# Designing a minibinder against microsomal glutathione S-transferase 3

The surface covered by the binder was a largely helical face of microsomal glutathione S-transferase 3 from Agaricaceae. It combined a hydrophobic stretch with several arginines and the target's N-terminal tail. The binder had 86 residues arranged in three helices.

Target sequence: MPATFTIPDDYHYVIASLSLPALVCWWQVLTVIKWRARAKIDYPQMYADRAQIEANKNAHIFNCAQHAQQRMENSSTAITGLEYPILAASVCTFWTLARIPYTLGYLTGDPSKRTQYGAAPGFGCNMIFAPIALFVAGKRLYEAKC

Starting binder: PSEKEYAYLLIYLALKLAKNAALDLADMSDDEELAKKLFEFFYDIADALVDEDAKEMKERLEELKEETMEEIEEIYEEKKEEEARR

Structure prediction before any mutation:
């Protein structure tokens, strides 16, 4: 039986909310480019090695910026929004706003500041979405067997 | 895609969300094993939902698990190095 993707009436909220991660991701890309230049790390190297960090301390901050950028994830918002558009848009918005202080905490290079500024809101959002996605998947598998 | 294939895609996406939760927990906590156990909880549920004969999806789930465990370990390794520089 083929899958059916019905676009809910409120899905425009999901689309609008996805613009926020795009803007934050754009800022993170520019931040990575800035610290790559300061660290003299040539593209396409994603992470500075130990020797590069010891030669140029800006390479440590470059690695921190890359880690923060690599933890952006948006695909689940679009899929979860097919079932719960208002919830998906709301959680996406809050998660994205929390990623700003999270990234700034990473840029300090101090692990305690990452903990202090933004990881908790991101953790909370993902702990809401993951069970919902599993519930939706399990419900669809159960209905397919009936 | 079939309804079963769509459900498997949702399971995979749910596990990616659990990965992000485990990575955020790794940032917040010094307990590496807690972050790994959080991901394994969701992985075990996801693996139980996917039929044994869906070999491609089983392989994708296992690859995601291995990738996640490596990324958790990398976070704690990076934390130790950052502390040593202080």
């Amino acid at each position: 039986m083929p899958a059916t993707f019905t676009i809910p009436d409120d899905y425009h909220y999901v689309i609008a909310s996805l613009s926020l991660p795009a803007l934050v991701c754009w800022w993170q890309v520019l931040t990575v480019i800035k610290w790559r230049a300061r660290a003299k790390i040539d593209y396409p190297q994603m992470y500075a090695d130990r020797a590069q960090i010891e030669a140029n301390k800006n390479a440590h901050i470059f690695n921190c910026a890359q880690h923060a950028q690599q933890r952006m994830e948006n695909s689940s918002t679009a899929i979860t929004g097919l079932e719960y558009p208002i919830l998906a848009a709301s959680v996406c918005t809050f998660w994205t706003l929390a990623r700003i202080p999270y990234t700034l905490g990473y840029l300090t290079g101090d692990p305690s500041k990452r903990t202090q500024y933004g990881a908790a809101p991101g953790f909370g959002c993902n702990m809401i979405f993951a069970p919902i996605a599993l519930f939706v998947a399990g419900k669809r598998l159960y209905e397919a067997k009936c | 895609p079939s309804e079963k294939e769509y459900a498997y895609l949702l399971i995979y996406l749910a596990l990616k969300l659990a990965k992000n939760a485990a990575l955020d927990l790794a940032d917040m906590s010094d307990d590496e094993e807690l972050a790994k156990k959080l991901f394994e909880f969701f992985y075990d549920i996801a693996d139980a939902l996917v039929d044994e004969d869906a070999k491609e999806m089983k392989e994708r789930l296992e690859e995601l698990k291995e990738e996640t465990m490596e990324e958790i370990e990398e976070i704690y390794e990076e934390k130790k190095e950052e502390e040593a520089r202080r």

All structures and outcomes described here were predicted by computation, and none was checked by experiment. Each design was made from, and compared with, the best one so far, called the working design.

## Helix 1 and the ends of the binder

The first design changed leucine 10 to glutamine and isoleucine 11 to valine, both in helix 1, and gave a large predicted gain. Gln10 kept the packing against target Ile79 and Ala137, gave up Val136, and hydrogen-bonded to Arg140. The smaller Val11 only grazed target Leu134 and Ala137, where isoleucine had packed. An amide may suit this border between greasy and charged surface, but neither substitution could be credited alone. Both were carried forward.

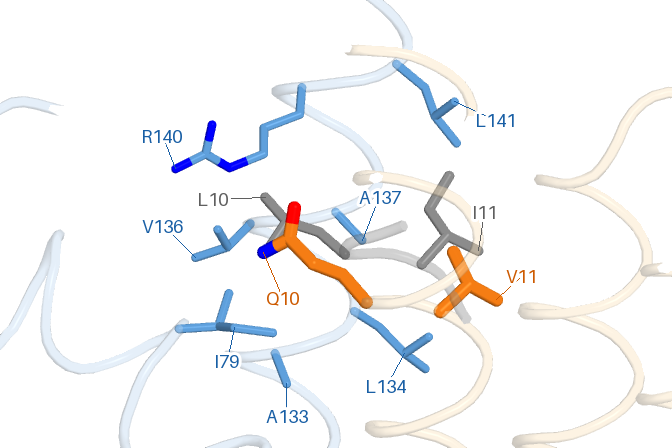
Leucine 10 to glutamine and isoleucine 11 to valine near target Ile79, Leu134, Ala137 and Arg140, with old side chains gray, new ones orange and target residues blue. Only one of the repeated predictions is pictured each time, with dashes for its possible hydrogen bonds; the discussion ignores those that don't recur across predictions.

Changing proline 1 to glutamine and lysine 16 to asparagine made a much poorer predicted binder. Pro1, in the opening loop, had shared a backbone hydrogen bond with target Ala3, whereas Gln1 found no lasting partner. In helix 1, the short, neutral Asn16 could not replace lysine's salt bridge to target Glu73. Either loss could have been responsible.

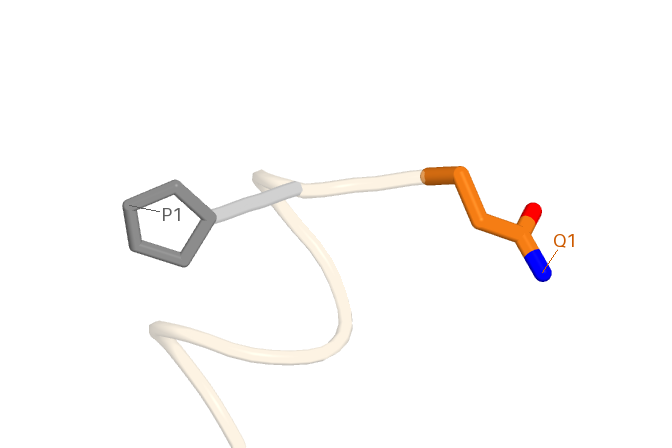
Proline 1 to glutamine, with the old binder laid onto the new pose and no target residue near enough to draw.

With lysine 80 changed to arginine in helix 3, the modelled interface deteriorated. Neither side chain held a steady contact with the target. A hydrogen bond from binder Glu74 to target His67 disappeared, but the local contacts did not explain the result.

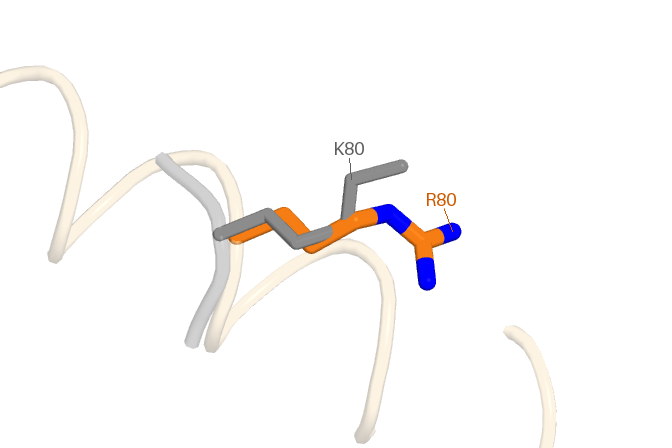
Lysine 80 to arginine, with no target residue near enough to draw.

Serine 2 to leucine brought a large predicted loss. Serine had only brushed target Met1, and leucine only brushed Ala3. However, the neighbouring binder residues Pro1 and Glu3 lost their hydrogen bonds to the backbone of target Ala3 and Thr4, suggesting that the bulkier residue disturbed the pairing of the two chain ends.

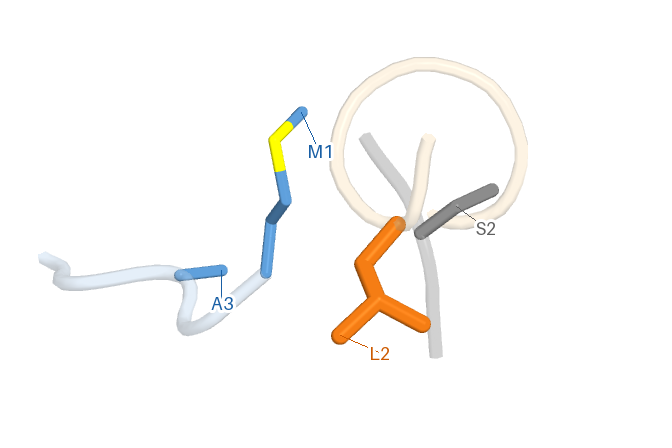
Serine 2 to leucine beside target Met1 and Ala3.

## The faces of helices 1 and 2

After lysine 16 to glutamate, the modelled interface deteriorated sharply. The salt bridge to target Glu73 gave way to two negative charges side by side. Repulsion probably contributed, and the earlier asparagine design also fitted a preference for a positive charge here.

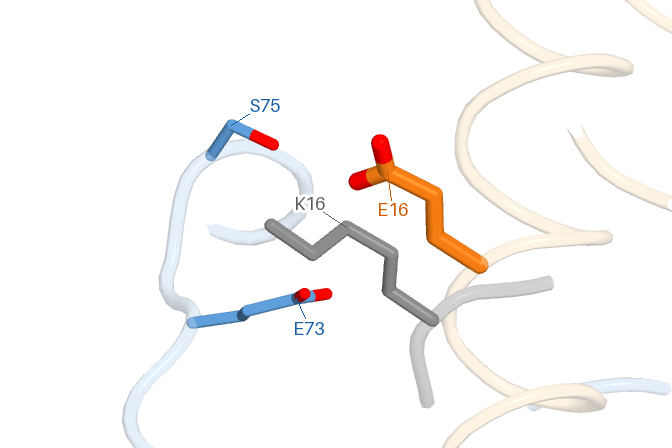
Lysine 16 to glutamate near target Glu73 and Ser75.

Glutamine 10 to glutamate, combined with glutamate 77 to tyrosine in helix 3, produced a far poorer predicted binder. Locally both looked attractive: Glu10 formed a salt bridge with target Arg140, and Tyr77 hydrogen-bonded to target Arg50, which glutamate had scarcely reached. Binder Tyr6, though, lost its packing on target Ile79 and Arg140. A charge beside hydrophobic residues may have been costly to bury, but the two effects could not be separated.

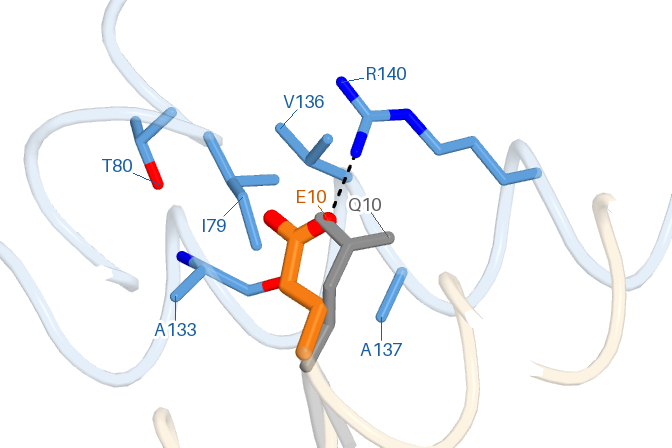
Glutamine 10 to glutamate among target Ile79, Val136, Ala137 and Arg140.

Phenylalanine 42 to glutamate, in helix 2, caused a large predicted loss. The ring had rested on target Met127, Ala130, Pro131 and Leu134, and without it the binder could not be placed reliably. This nonpolar patch presumably offered a carboxylate nothing in exchange for the water it would have to shed.

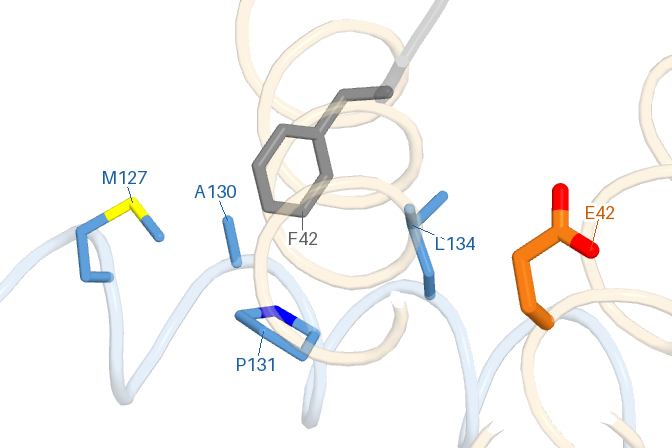
Phenylalanine 42 to glutamate, laid onto the earlier design's pose beside target Met127, Ala130, Pro131 and Leu134.

## Around target Phe123 and the nearby arginines

Leucine 25 to tyrosine together with glutamate 71 to tryptophan gave a poorer predicted binder. Tyr25, in helix 1, packed on target Phe123 as leucine had. In helix 3, Trp71 traded a salt bridge with target Arg71 for packing on that arginine, His67 and Gln70. Binder Asp27 also lost contact with target Tyr106. The added aromatic surface apparently did not offset these losses, though neither substitution was tried alone.

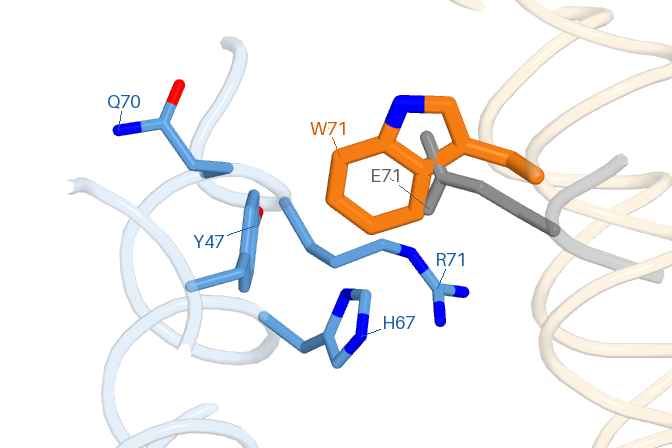
Glutamate 71 to tryptophan near target His67, Gln70 and Arg71.

The next design changed alanine 21 to tyrosine and glutamate 82 to asparagine, and the modelled interface deteriorated greatly. Tyr21 kept alanine's contacts with target Phe123 and Met127 and added Asn126. Asn82, in helix 3, replaced a like-charge encounter with target Asp110 by a hydrogen bond. Neither change looked harmful in itself. The large ring may have shifted helix 1, since binder Tyr6 again lost packing farther along it.

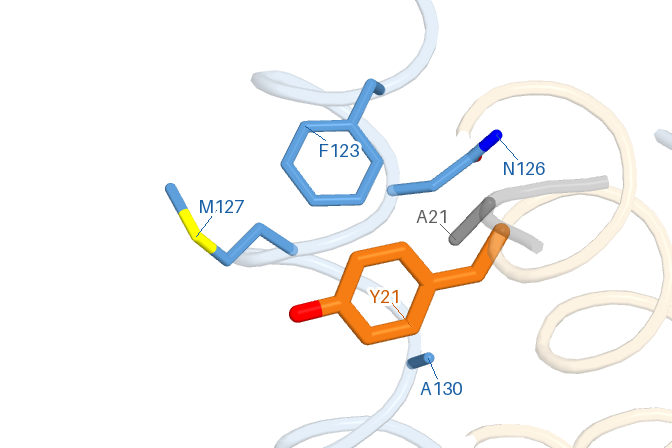
Alanine 21 to tyrosine against target Phe123, Asn126 and Met127.

A large predicted loss followed leucine 17 to methionine with aspartate 27 to glutamate, both in helix 1. Met17 packed on target Ser76, Phe129 and Ala130, as leucine had. Glu27 retained the hydrogen bond to target Tyr106 and the salt bridge to Arg114, and added a bridge to Arg71, but no longer packed on the tyrosine. Binder Asn20 lost its hydrogen bond to the backbone of target Arg71. These modest changes did not readily explain so large an effect.

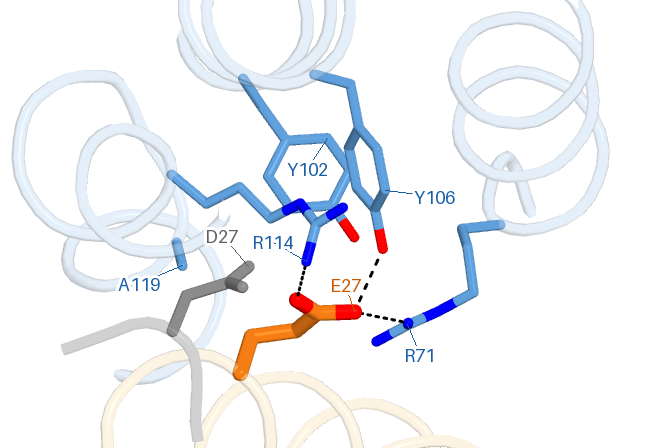
Aspartate 27 to glutamate among target Arg71, Tyr102, Tyr106 and Arg114.

Aspartate 24 to glutamate, also in helix 1, made a better predicted binder. Glu24 preserved the salt bridge to target Arg99 and the hydrogen bond to the Phe123 backbone, while adding packing on Gly122 and a hydrogen bond to Asn126. The extra methylene probably let the same charge reach more partners, although binder Asp27 lost its bridge to target Arg114. This became the working design.

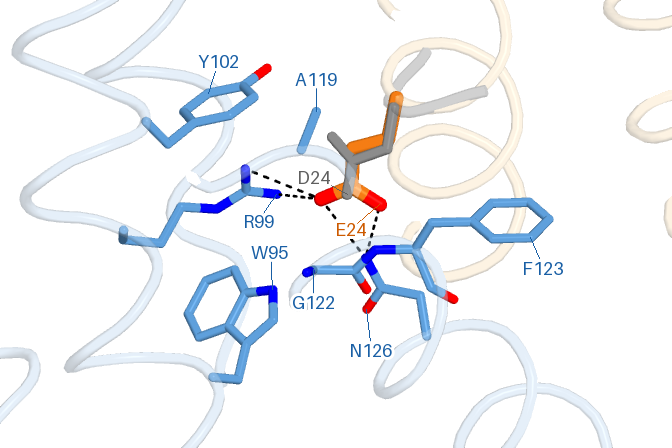
Aspartate 24 to glutamate near target Arg99, Gly122, Phe123 and Asn126.

## Helix 3, the opening loop and the polar contacts of helix 1

Glutamate 78 to isoleucine gave a much poorer predicted binder. From helix 3, the glutamate had hydrogen-bonded to target His60, packed on Pro111 and formed a salt bridge with Arg114. Isoleucine packed only on His67, so this polar site most likely depended on the carboxylate.

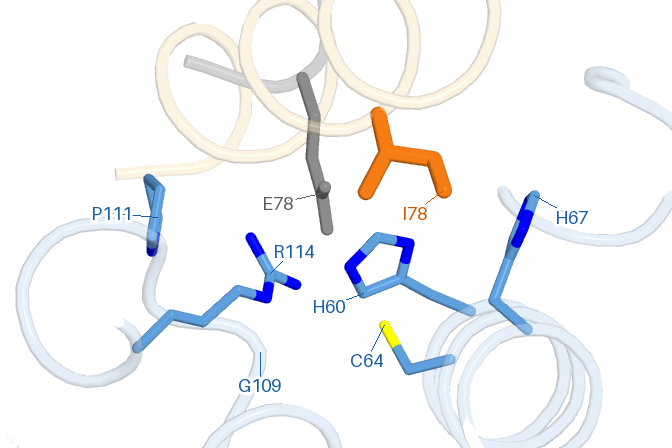
Glutamate 78 to isoleucine near target His60, His67, Pro111 and Arg114.

Serine 2 to arginine led to a predicted loss. Serine had lightly touched the target's tail, and arginine made no stable contact. Binder Pro1 and Glu3 lost backbone hydrogen bonds to target Ala3 and Met1, and Glu3 lost its salt bridge to Arg140. As with leucine, a larger residue seemed to unsettle its neighbours.

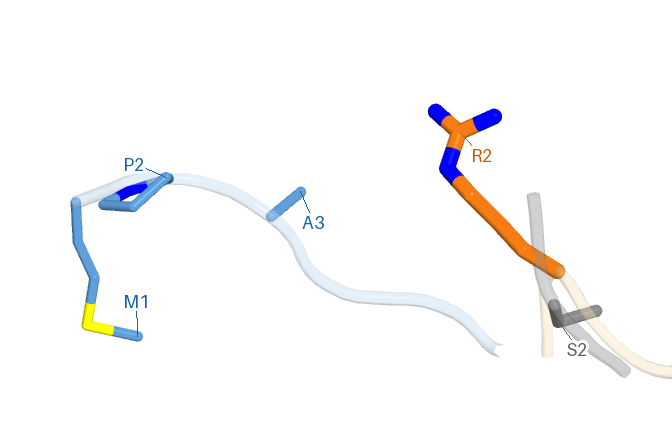
Serine 2 to arginine beside target Met1, Pro2 and Ala3.

With leucine 17 changed to threonine, the modelled interface improved. Thr17 still packed on target Ser76, Phe129 and Ala130, exchanged contact with Glu73 for Asn126, and hydrogen-bonded to Ser76. Its methyl and hydroxyl groups plausibly matched this mixed surface in a way that leucine and methionine could not. The substitution joined the working design.

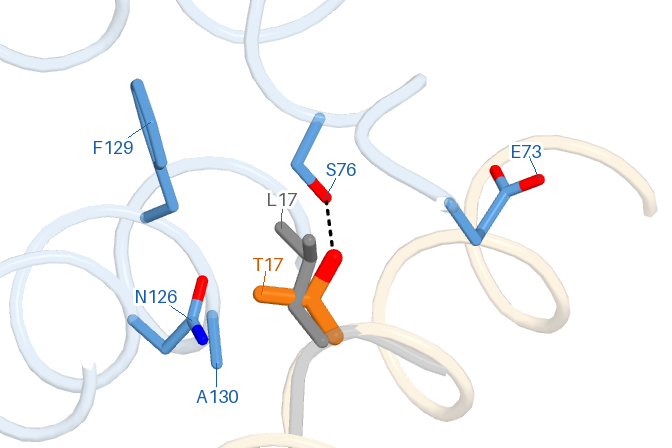
Leucine 17 to threonine among target Ser76, Asn126, Phe129 and Ala130.

Lysine 79 to arginine, in helix 3, left the modelled interface about as good as before. Both long, positive side chains packed on target Pro111, and the guanidinium group found no new partner. Lysine was retained.

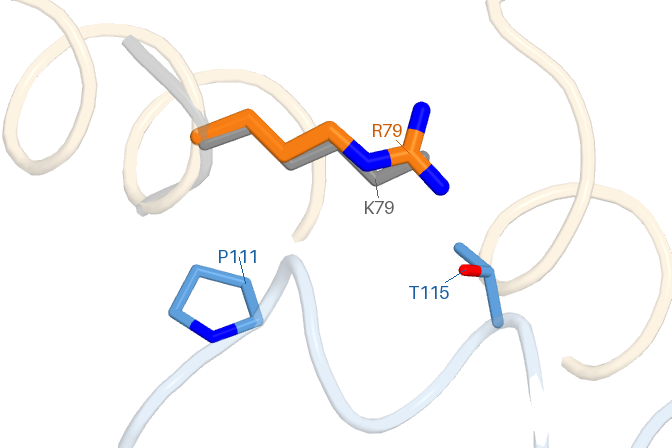
Lysine 79 to arginine near target Pro111 and Thr115.

Aspartate 27 to glutamine resulted in a large predicted loss. Aspartate had hydrogen-bonded to target Tyr102 and Tyr106, whereas glutamine held no steady contact. Binder Asn20, Leu23 and Glu71 also lost interactions with target Arg71. Together with the earlier design containing Glu27, this suggested that short length may matter here as well as charge.

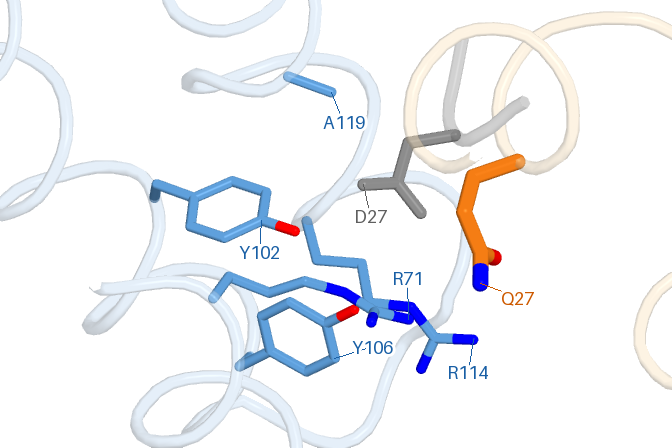
Aspartate 27 to glutamine near target Arg71, Tyr102, Tyr106 and Arg114.

## The complete interface

The best design overall carried leucine 10 to glutamine, isoleucine 11 to valine, leucine 17 to threonine and aspartate 24 to glutamate. It was a far better predicted binder than the starting design, and its interface was modelled with confidence.

Final binder: PSEKEYAYLQVYLALKTAKNAALELADMSDDEELAKKLFEFFYDIADALVDEDAKEMKERLEELKEETMEEIEEIYEEKKEEEARR

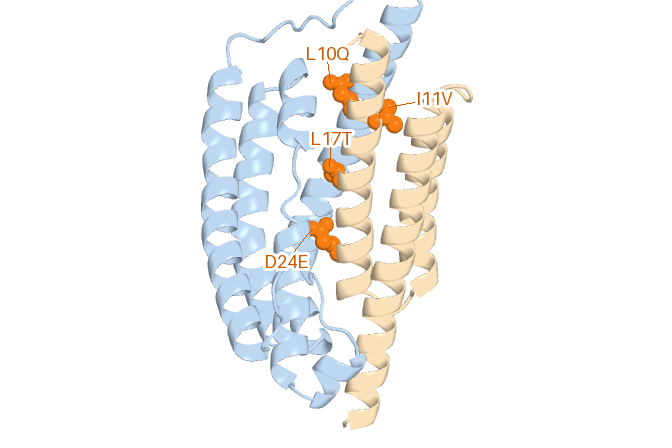
The final complex, with the target pale blue, the binder pale orange and side chains that differ from the start shown as orange spheres.

The predictions favored a hydrophobic centre bordered by well-fitted polar groups. Binder Phe42 covered the target's patch from Met127 to Leu134, with Ala21, Leu25 and Leu38 packing on nearby Phe123. Along helix 1, the preferred residues were a positive Lys16 facing target Glu73, a small hydroxyl-bearing Thr17 at Ser76, a long acidic Glu24 reaching Arg99 and Asn126, and a short acidic Asp27 at Tyr102 and Tyr106. In helix 3, Glu78 supplied the acid for target His60 and Arg114. Gln10 and Val11 were favored as a pair, although the hydrogen bond from Gln10 to target Arg140 did not persist in the final model.

The predictions argued against a charge at binder position 42, an acid at 16, a hydrophobic residue at 78, an amide at 27 and bulk at 2. They also gave no support to adding aromatic rings merely for extra contact, since each design that did so was a poorer predicted binder.